# Editing a nanobody against a Rhodococcus DNA topoisomerase

The target was an ATP-hydrolyzing DNA topoisomerase from an unclassified Rhodococcus, possibly just one domain of it.

Target sequence: MSESMTGHGERLRVLRALQLCLDNTVEVMSVVAQSTDDDSAVAALKVRFGFDDLQARAVLAMQIRRFSATENAQLKREIAELEAALK

Starting nanobody: QVQLVESGGGSVQAGGSLRLSCAASGYISRFAILGWFRQAPGKEREGVAALNTVRGTTYYADSVKGRFTVSLDNAKNTVYLQMNSLKPEDTALYYCAAGRYYPSDPLSVSEYAYWGQGTQVTVSA

The predicted pose of the binder on its target:
């Protein structure tokens, strides 16, 4: 197993978590707002949405600019490309 | 606003295969969990298979493990249930279901908020 194939699989899982966040913004922000610090936010995101640690931290670190329509469309395209490549 | 529509049901003989599809009218990527449930006549609805959409983890009832496979095609906005080595006891109305939050029990009916109308699967001896 090559480093690039392992990296593509992990990237896809991270992008899927970001996409879920973009499609459930209010719910994600509610979880984060109810949390006292980064570690508790990560734990709550993992429980509520089924993220792993890397996914939850990526969601927590996501810049709010990612919510634009252009960024959302790009994310969907990149996910589709990775899914096709990993078949 | 979200509609789930199952297809692919039908009649097969024992040992046969069927592939169920569930198309979503809205973005399926909004759901943290997708599941397949079934209800045989006179029985309660039970969980068959489920998929964590972001991690890809799958869950199966013991009665179908090794025979059924759940999968997701985000580009087609569709979740699938591949059913192999079908038995008469698999005869049921099969439902696609979705949840925006990750459940403590992925096969529990009560954890899912969105449901299709079902597709009939009949397996004859």
């Amino acid at each position: 197993m090559s480093e690039s194939m392992t990296g593509h699989g992990e990237r896809l899982r991270v992008l899927r978590a970001l996409q879920l966040c973009l499609d459930n913004t209010v719910e994600v922000m509610s979880v984060v707002a109810q949390s006292t610090d980064d570690d508790s936010a990560v734990a709550a995101l993992k429980v509520r949405f089924g993220f792993d640690d890397l996914q939850a931290r990526a969601v927590l670190a996501m810049q709010i600019r990612r919510f634009s329509a252009t960024e959302n469309a790009q994310l969907k395209r990149e996910i589709a490309e990775l899914e096709a490549a990993l078949k | 606003q979200v509609q789930l529509v199952e297809s692919g049901g039908g009649s097969v003989q024992a040992g046969g295969s069927l592939r169920l599809s569930c198309a979503a009218s809205g973005y399926i990527s909004r759901f943290a969990i997708l599941g397949w449930f079934r209800q045989a006549p006179g029985k309660e609805r039970e969980g068959v298979a489920a998929l964590n959409t972001v991690r890809g983890t799958t869950y199966y009832a013991d009665s179908v493990k090794g025979r059924f496979t759940v999968s997701l095609d985000n580009a087609k906005n569709t979740v699938y249930l591949q059913m192999n080595s079908l038995k008469p006891e698999d005869t049921a109305l099969y439902y696609c279901a979705a949840g925006r939050y990750y459940p403590s029990d992925p096969l529990s009916v009560s954890e899912y908020a969105y449901w299709g109308q079902g597709t009939q699967v009949t397996v004859s001896a």

The site was mostly helical, with a polar stretch (Asp23, Asn24, Glu27) and a partly hydrophobic patch (Leu20, Phe49, Gly50, Phe51). The nanobody's CDR1 and CDR3 loops reached both, while CDR2 lay against the patch and nearby target Arg16 and Gln55. Numbering is sequential along each chain, not by antibody convention.

Nothing was measured in a lab: all structures and effects on binding were computed.

## Arg30 to Gly, Tyr102 to Leu

In the starting design, the first reference, binder Arg30 rested against target Asp23 and hydrogen-bonded through its backbone to Asn24. Binder Tyr102 covered target Phe49 and Gly50 and bonded backbone to backbone with Arg48. With Gly and Leu in their places, predicted binding was weaker.

Leu102 kept the tyrosine's contacts, but Gly30 lost Asp23. Binder Asn52 also lost its hydrogen bond to target Gly50, suggesting that the disturbance reached CDR2.

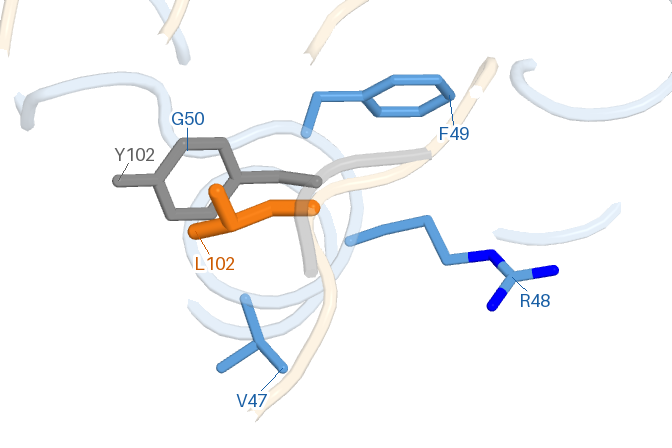
Tyr102 to Leu beside target Arg48, Phe49 and Gly50, with the old side chain gray, the new one orange and target residues blue. The close-ups each come from a single predicted structure, whose polar contacts are dashed; a bond that most other predictions lack is treated as absent in the text.

## Ala32 to Phe, Tyr101 to Glu

Binder Ala32 and Tyr101 both touched target Phe49, and the tyrosine also reached Glu27 and Arg48. This variant was predicted to bind far worse.

It had no reliable pose from which to read contacts. Phe may have crowded the interface, or Glu may have been repelled by target Glu27.

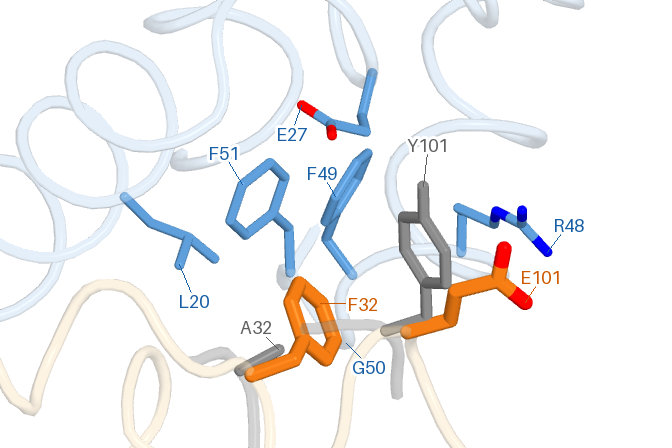
Ala32 to Phe and Tyr101 to Glu, overlaid on the reference pose near target Glu27, Arg48 and Phe49.

## Ser29 to Tyr, Arg55 to Glu

Binder Ser29 hydrogen-bonded to target Asp23, while binder Arg55 lay against target Asp52. Changing both was expected to reduce affinity sharply.

The binder's placement became uncertain. Tyr was perhaps too long to reproduce serine's bond, and Glu would have set one negative charge beside another.

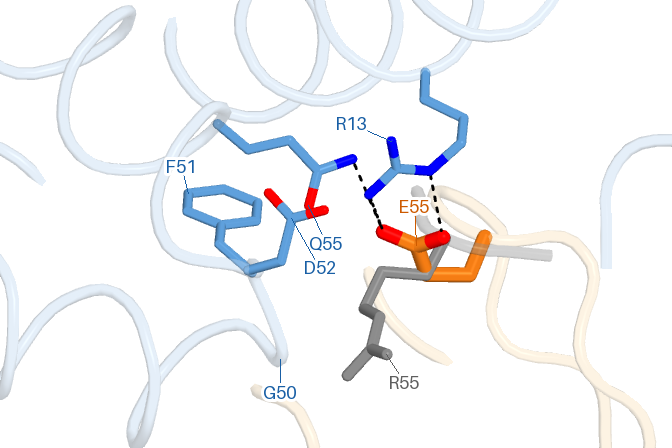
Arg55 to Glu near target Arg13, Asp52 and Gln55.

## Phe31 to Tyr, Arg55 to Trp

Binder Phe31, which only grazed target Leu20, gained a hydroxyl, and the arginine beside target Asp52 became Trp. The pair came out far behind in the prediction.

No dependable pose emerged. A broad, rigid ring may have suited the polar surroundings of position 55 poorly.

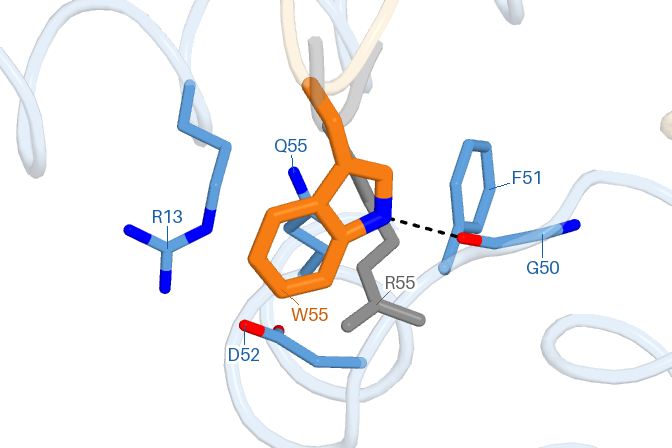
Arg55 to Trp near target Arg13, Asp52 and Gln55.

## Arg30 to Lys, Tyr101 to Ser

These edits kept a positive charge near target Asp23 and removed the binder ring lying against target Glu27, Arg48 and Phe49. Predicted binding was about the same, so the reference stayed.

Lys30 kept only the backbone bond to Asn24. New hydrogen bonds, from binder Ser101 to target Arg48 and binder Arg100 to target Asn24, may have offset the lost packing.

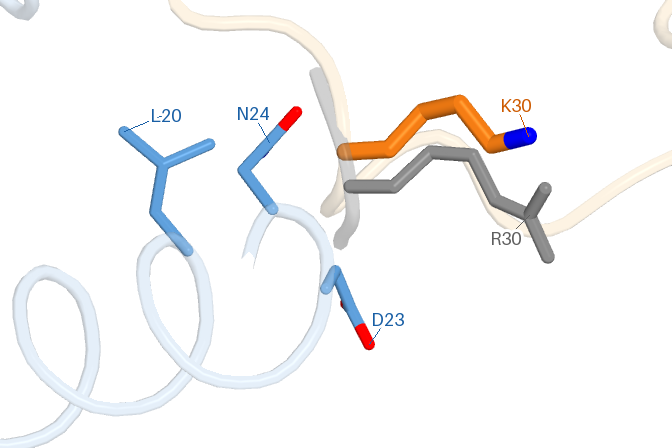
Arg30 to Lys beside target Leu20, Asp23 and Asn24.

## Arg30 to Ser, Gly56 to Pro

Binder Arg30 met target Asp23 and Asn24, whereas binder Gly56 had no consistent partner. The variant was predicted to bind better and became the reference.

Ser30 kept both contacts, Pro56 made no lasting ones, and binder Asn74 lost a hydrogen bond to target Glu83. The contacts did not explain the gain, though proline might have stiffened CDR2.

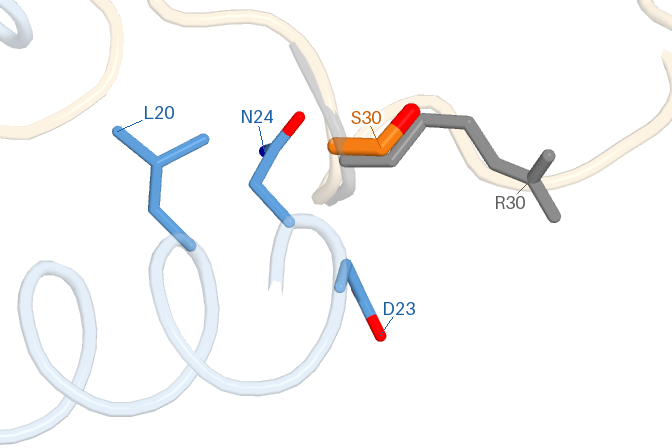
Arg30 to Ser beside target Leu20, Asp23 and Asn24.

## Thr53 to Leu, Val54 to Ile

Binder Thr53 brushed target Arg16. Its neighbor Val54 nestled among target Arg16, Leu20 and Phe51, with a backbone hydrogen bond to Gln55. Enlarging both made predicted binding much weaker.

The variant could not be placed reliably. Space here may have been too tight for extra bulk, even hydrophobic bulk.

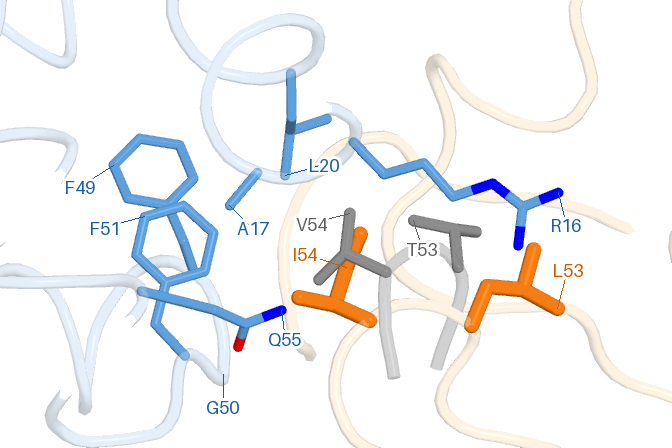
Thr53 to Leu and Val54 to Ile near target Arg16, Leu20 and Phe51.

## Ala32 to Ser, Tyr101 to Phe

Of these two binder residues touching target Phe49, one gained a hydroxyl and the other lost one. The variant came out ahead in the prediction, and both edits were carried forward.

Ser32 still met Phe49, and Phe101 still covered target Glu27, Arg48 and Phe49. With the partners unchanged, neither the cause nor the responsible edit was clear.

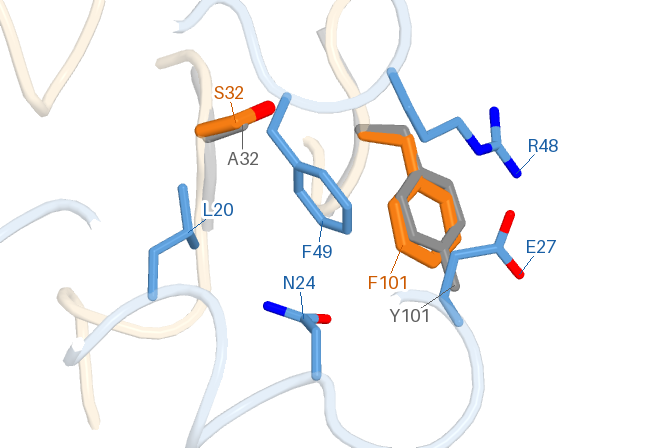
Ala32 to Ser and Tyr101 to Phe beside target Glu27, Arg48 and Phe49.

## Tyr27 to Phe, Tyr102 to Arg

Binder Tyr27 skimmed target Lys76, while Tyr102 lay along target Arg48 to Gly50. These edits were expected to reduce affinity greatly.

There was no trustworthy pose. Arg102 seemed the likelier cause, since it replaced a packed ring with a flexible, charged chain.

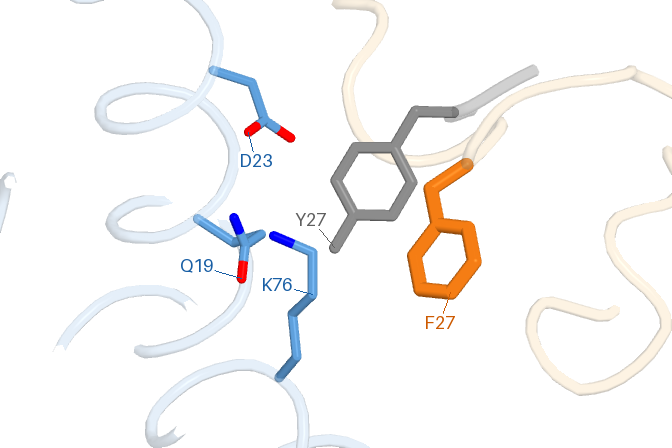
Tyr27 to Phe, overlaid on the reference pose near target Gln19, Asp23 and Lys76.

## Ser30 to Arg, Arg55 to Asn

Binder Ser30 contacted target Asp23 and Asn24. Binder Arg55 touched target Asp52 and by now also bonded to the Gly50 backbone. Predicted binding hardly moved, and neither edit was kept.

Asn55, whose amide can both donate and accept hydrogen bonds, held Gly50 and added target Arg13 and Gln55. However, binder Arg30 and Arg100 lacked the earlier contacts with Asp23, so gains and losses may have cancelled.

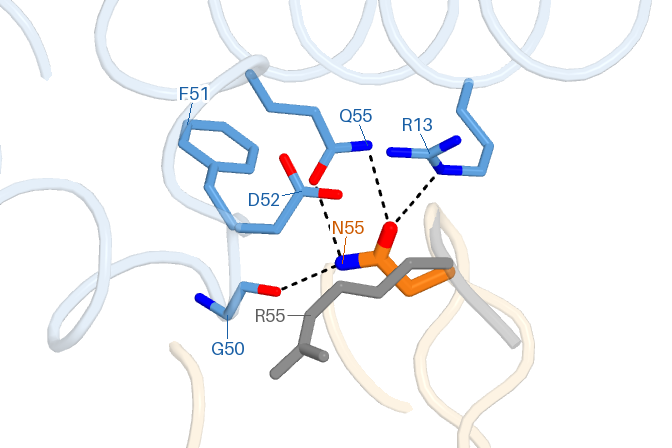
Arg55 to Asn among target Arg13, Gly50 and Gln55.

## Phe101 to Met, Tyr102 to Gln

These neighboring binder rings together covered target Glu27 and Arg48 to Gly50. With flexible chains replacing both, the nanobody was predicted to bind much worse.

Gln102 retained its predecessor's contacts, but Met101 lost Glu27. Binder Ser29 also lost its bond to target Asp23, although binder Ser30 gained one. Flat rings may have fitted this surface more closely.

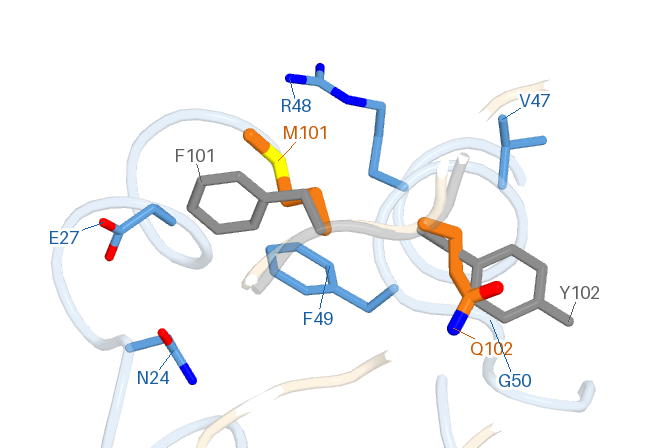
Phe101 to Met and Tyr102 to Gln against target Glu27, Arg48, Phe49 and Gly50.

## Arg100 to Gly, Phe101 to Tyr

Binder Arg100 hydrogen-bonded to target Asn24 and the Asp23 backbone, while Phe101 leaned on target Glu27, Arg48 and Phe49. The variant fell far behind in the prediction.

Its pose was unresolved. Because earlier references had accommodated Tyr101, suspicion fell on Gly100, which removed a bonding side chain and may have loosened CDR3.

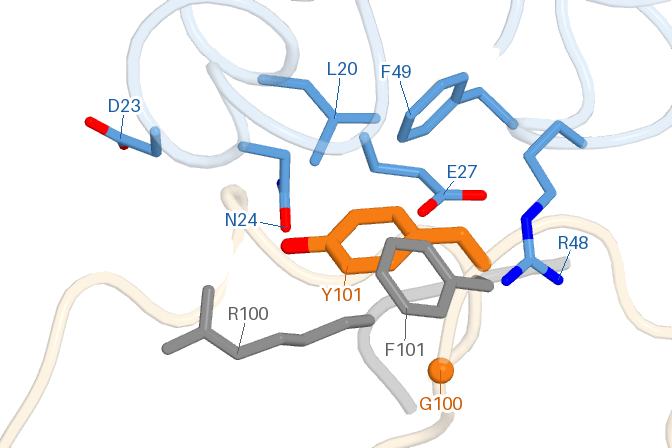
Arg100 to Gly and Phe101 to Tyr, overlaid on the reference pose near target Asp23, Asn24 and Phe49.

## Ser30 to Tyr, Arg55 to Leu

Binder Ser30 sat by target Asp23 and Asn24, and binder Arg55 by target Gly50 and Asp52. Predicted binding was far weaker after these edits.

No convincing placement was found. Tyr30 may have been too bulky, and leucine's side chain could offer no hydrogen bond to Gly50.

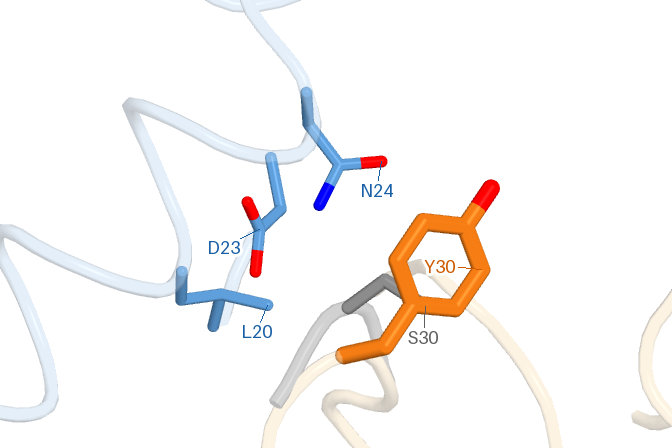
Ser30 to Tyr, overlaid on the reference pose near target Leu20, Asp23 and Asn24.

## Tyr27 to Gly, Arg55 to Asn

Binder Tyr27 had only a glancing contact with target Lys76, and Arg55 still met target Gly50 and Asp52. This pair was expected to enhance affinity, making it the new reference.

Gly27 had no regular partner, and binder Ser30 stopped packing against target Asp23. Asn55 again bonded to target Arg13, Gln55 and the Gly50 backbone. That network plausibly helped, but Asn55 had brought no net gain alongside Arg30, so Gly27 or the retained Ser30 may also have mattered.

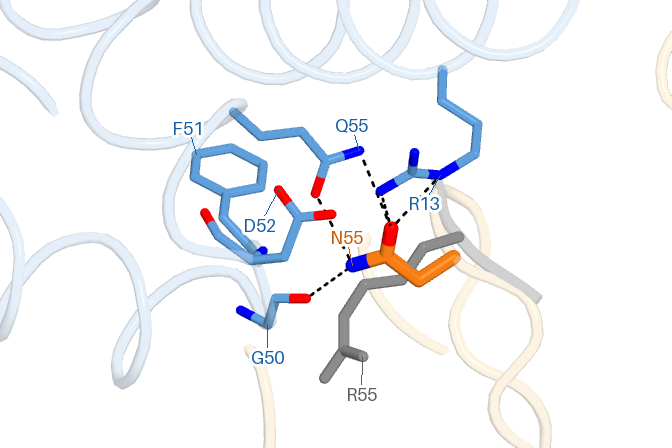
Arg55 to Asn beside target Arg13, Gly50, Asp52 and Gln55.

## Ser29 to Phe, Phe31 to Pro

Binder Ser29 supplied a hydrogen bond to target Asp23, and Phe31 lightly touched target Leu20. The edited nanobody was predicted to bind far worse.

Pro31 still grazed Leu20, but Phe29 made no stable contact. Binder Ser30 switched from target Asn24 to Asp23, and binder Asn55 lost target Arg13. Losing the hydroxyl or constraining the backbone may have reshaped CDR1.

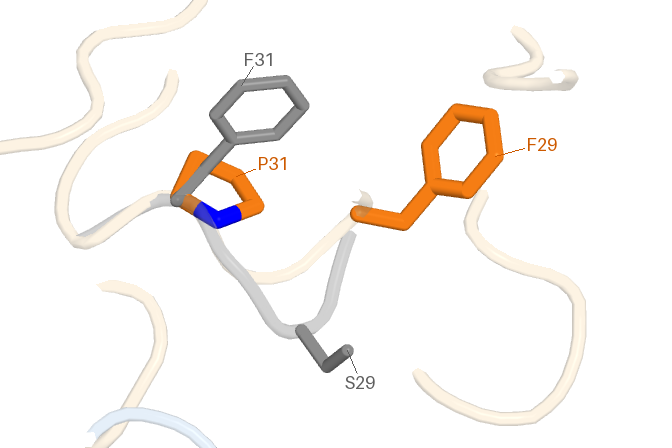
Ser29 to Phe and Phe31 to Pro, with the old binder overlaid on the new pose and no target residue near enough to draw.

## Ser29 to His, Tyr102 to Glu

These edits replaced the binder serine bonded to target Asp23 and the ring covering target Phe49 and Gly50. Predicted binding weakened greatly.

The pose was too uncertain to interpret. His may not have fitted serine's space, and charged Glu was probably a poor partner for Phe49.

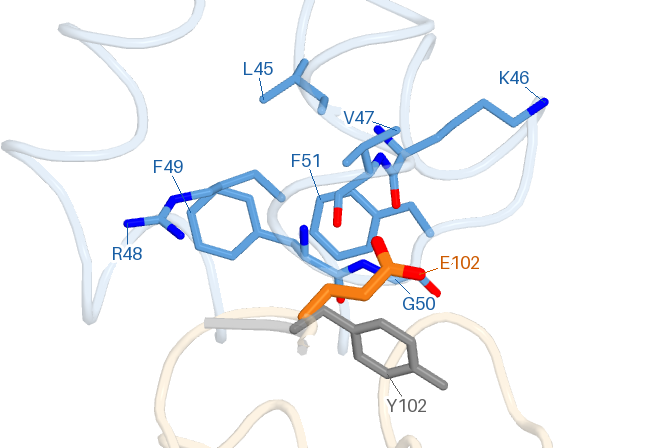
Tyr102 to Glu, overlaid on the reference pose near target Arg48, Phe49 and Gly50.

## What this target wanted from a binder

The best design combined Tyr27 to Gly, Arg30 to Ser, Ala32 to Ser, Arg55 to Asn, Gly56 to Pro and Tyr101 to Phe. It was predicted to bind far better than the start, with a confidently modelled interface.

Final sequence: QVQLVESGGGSVQAGGSLRLSCAASGGISSFSILGWFRQAPGKEREGVAALNTVNPTTYYADSVKGRFTVSLDNAKNTVYLQMNSLKPEDTALYYCAAGRFYPSDPLSVSEYAYWGQGTQVTVSA

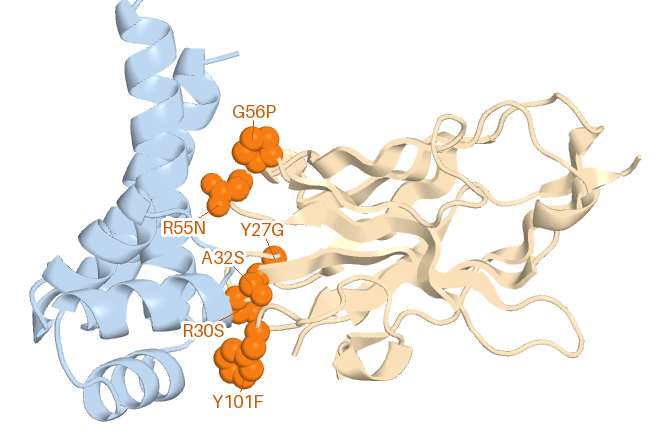
The final complex, with the target pale blue, the binder pale orange and side chains that differ from the start as orange spheres.

Edits always came in pairs, so single-position preferences remained inferences. Along target Asp23 and Asn24, the predictions favored small, polar serines at binder positions 29 and 30, plus hydrogen-bonding Arg100. Around target Phe49, they favored a small residue at 32 and aromatic rings at 101 and 102, although Ser101 was tolerated in one pairing. In CDR2, they favored compact Val54 against target Arg16 and Phe51, with binder Asn52 and Asn55 bonding to the target's Gly50 backbone and Asn55 also reaching Arg13 and Gln55.

The predictions argued against rings at binder position 29, added bulk at 32, 53 and 54, acidic or hydrophobic residues at 55, Gly at 100, Glu at 101, and giving up the ring at 102.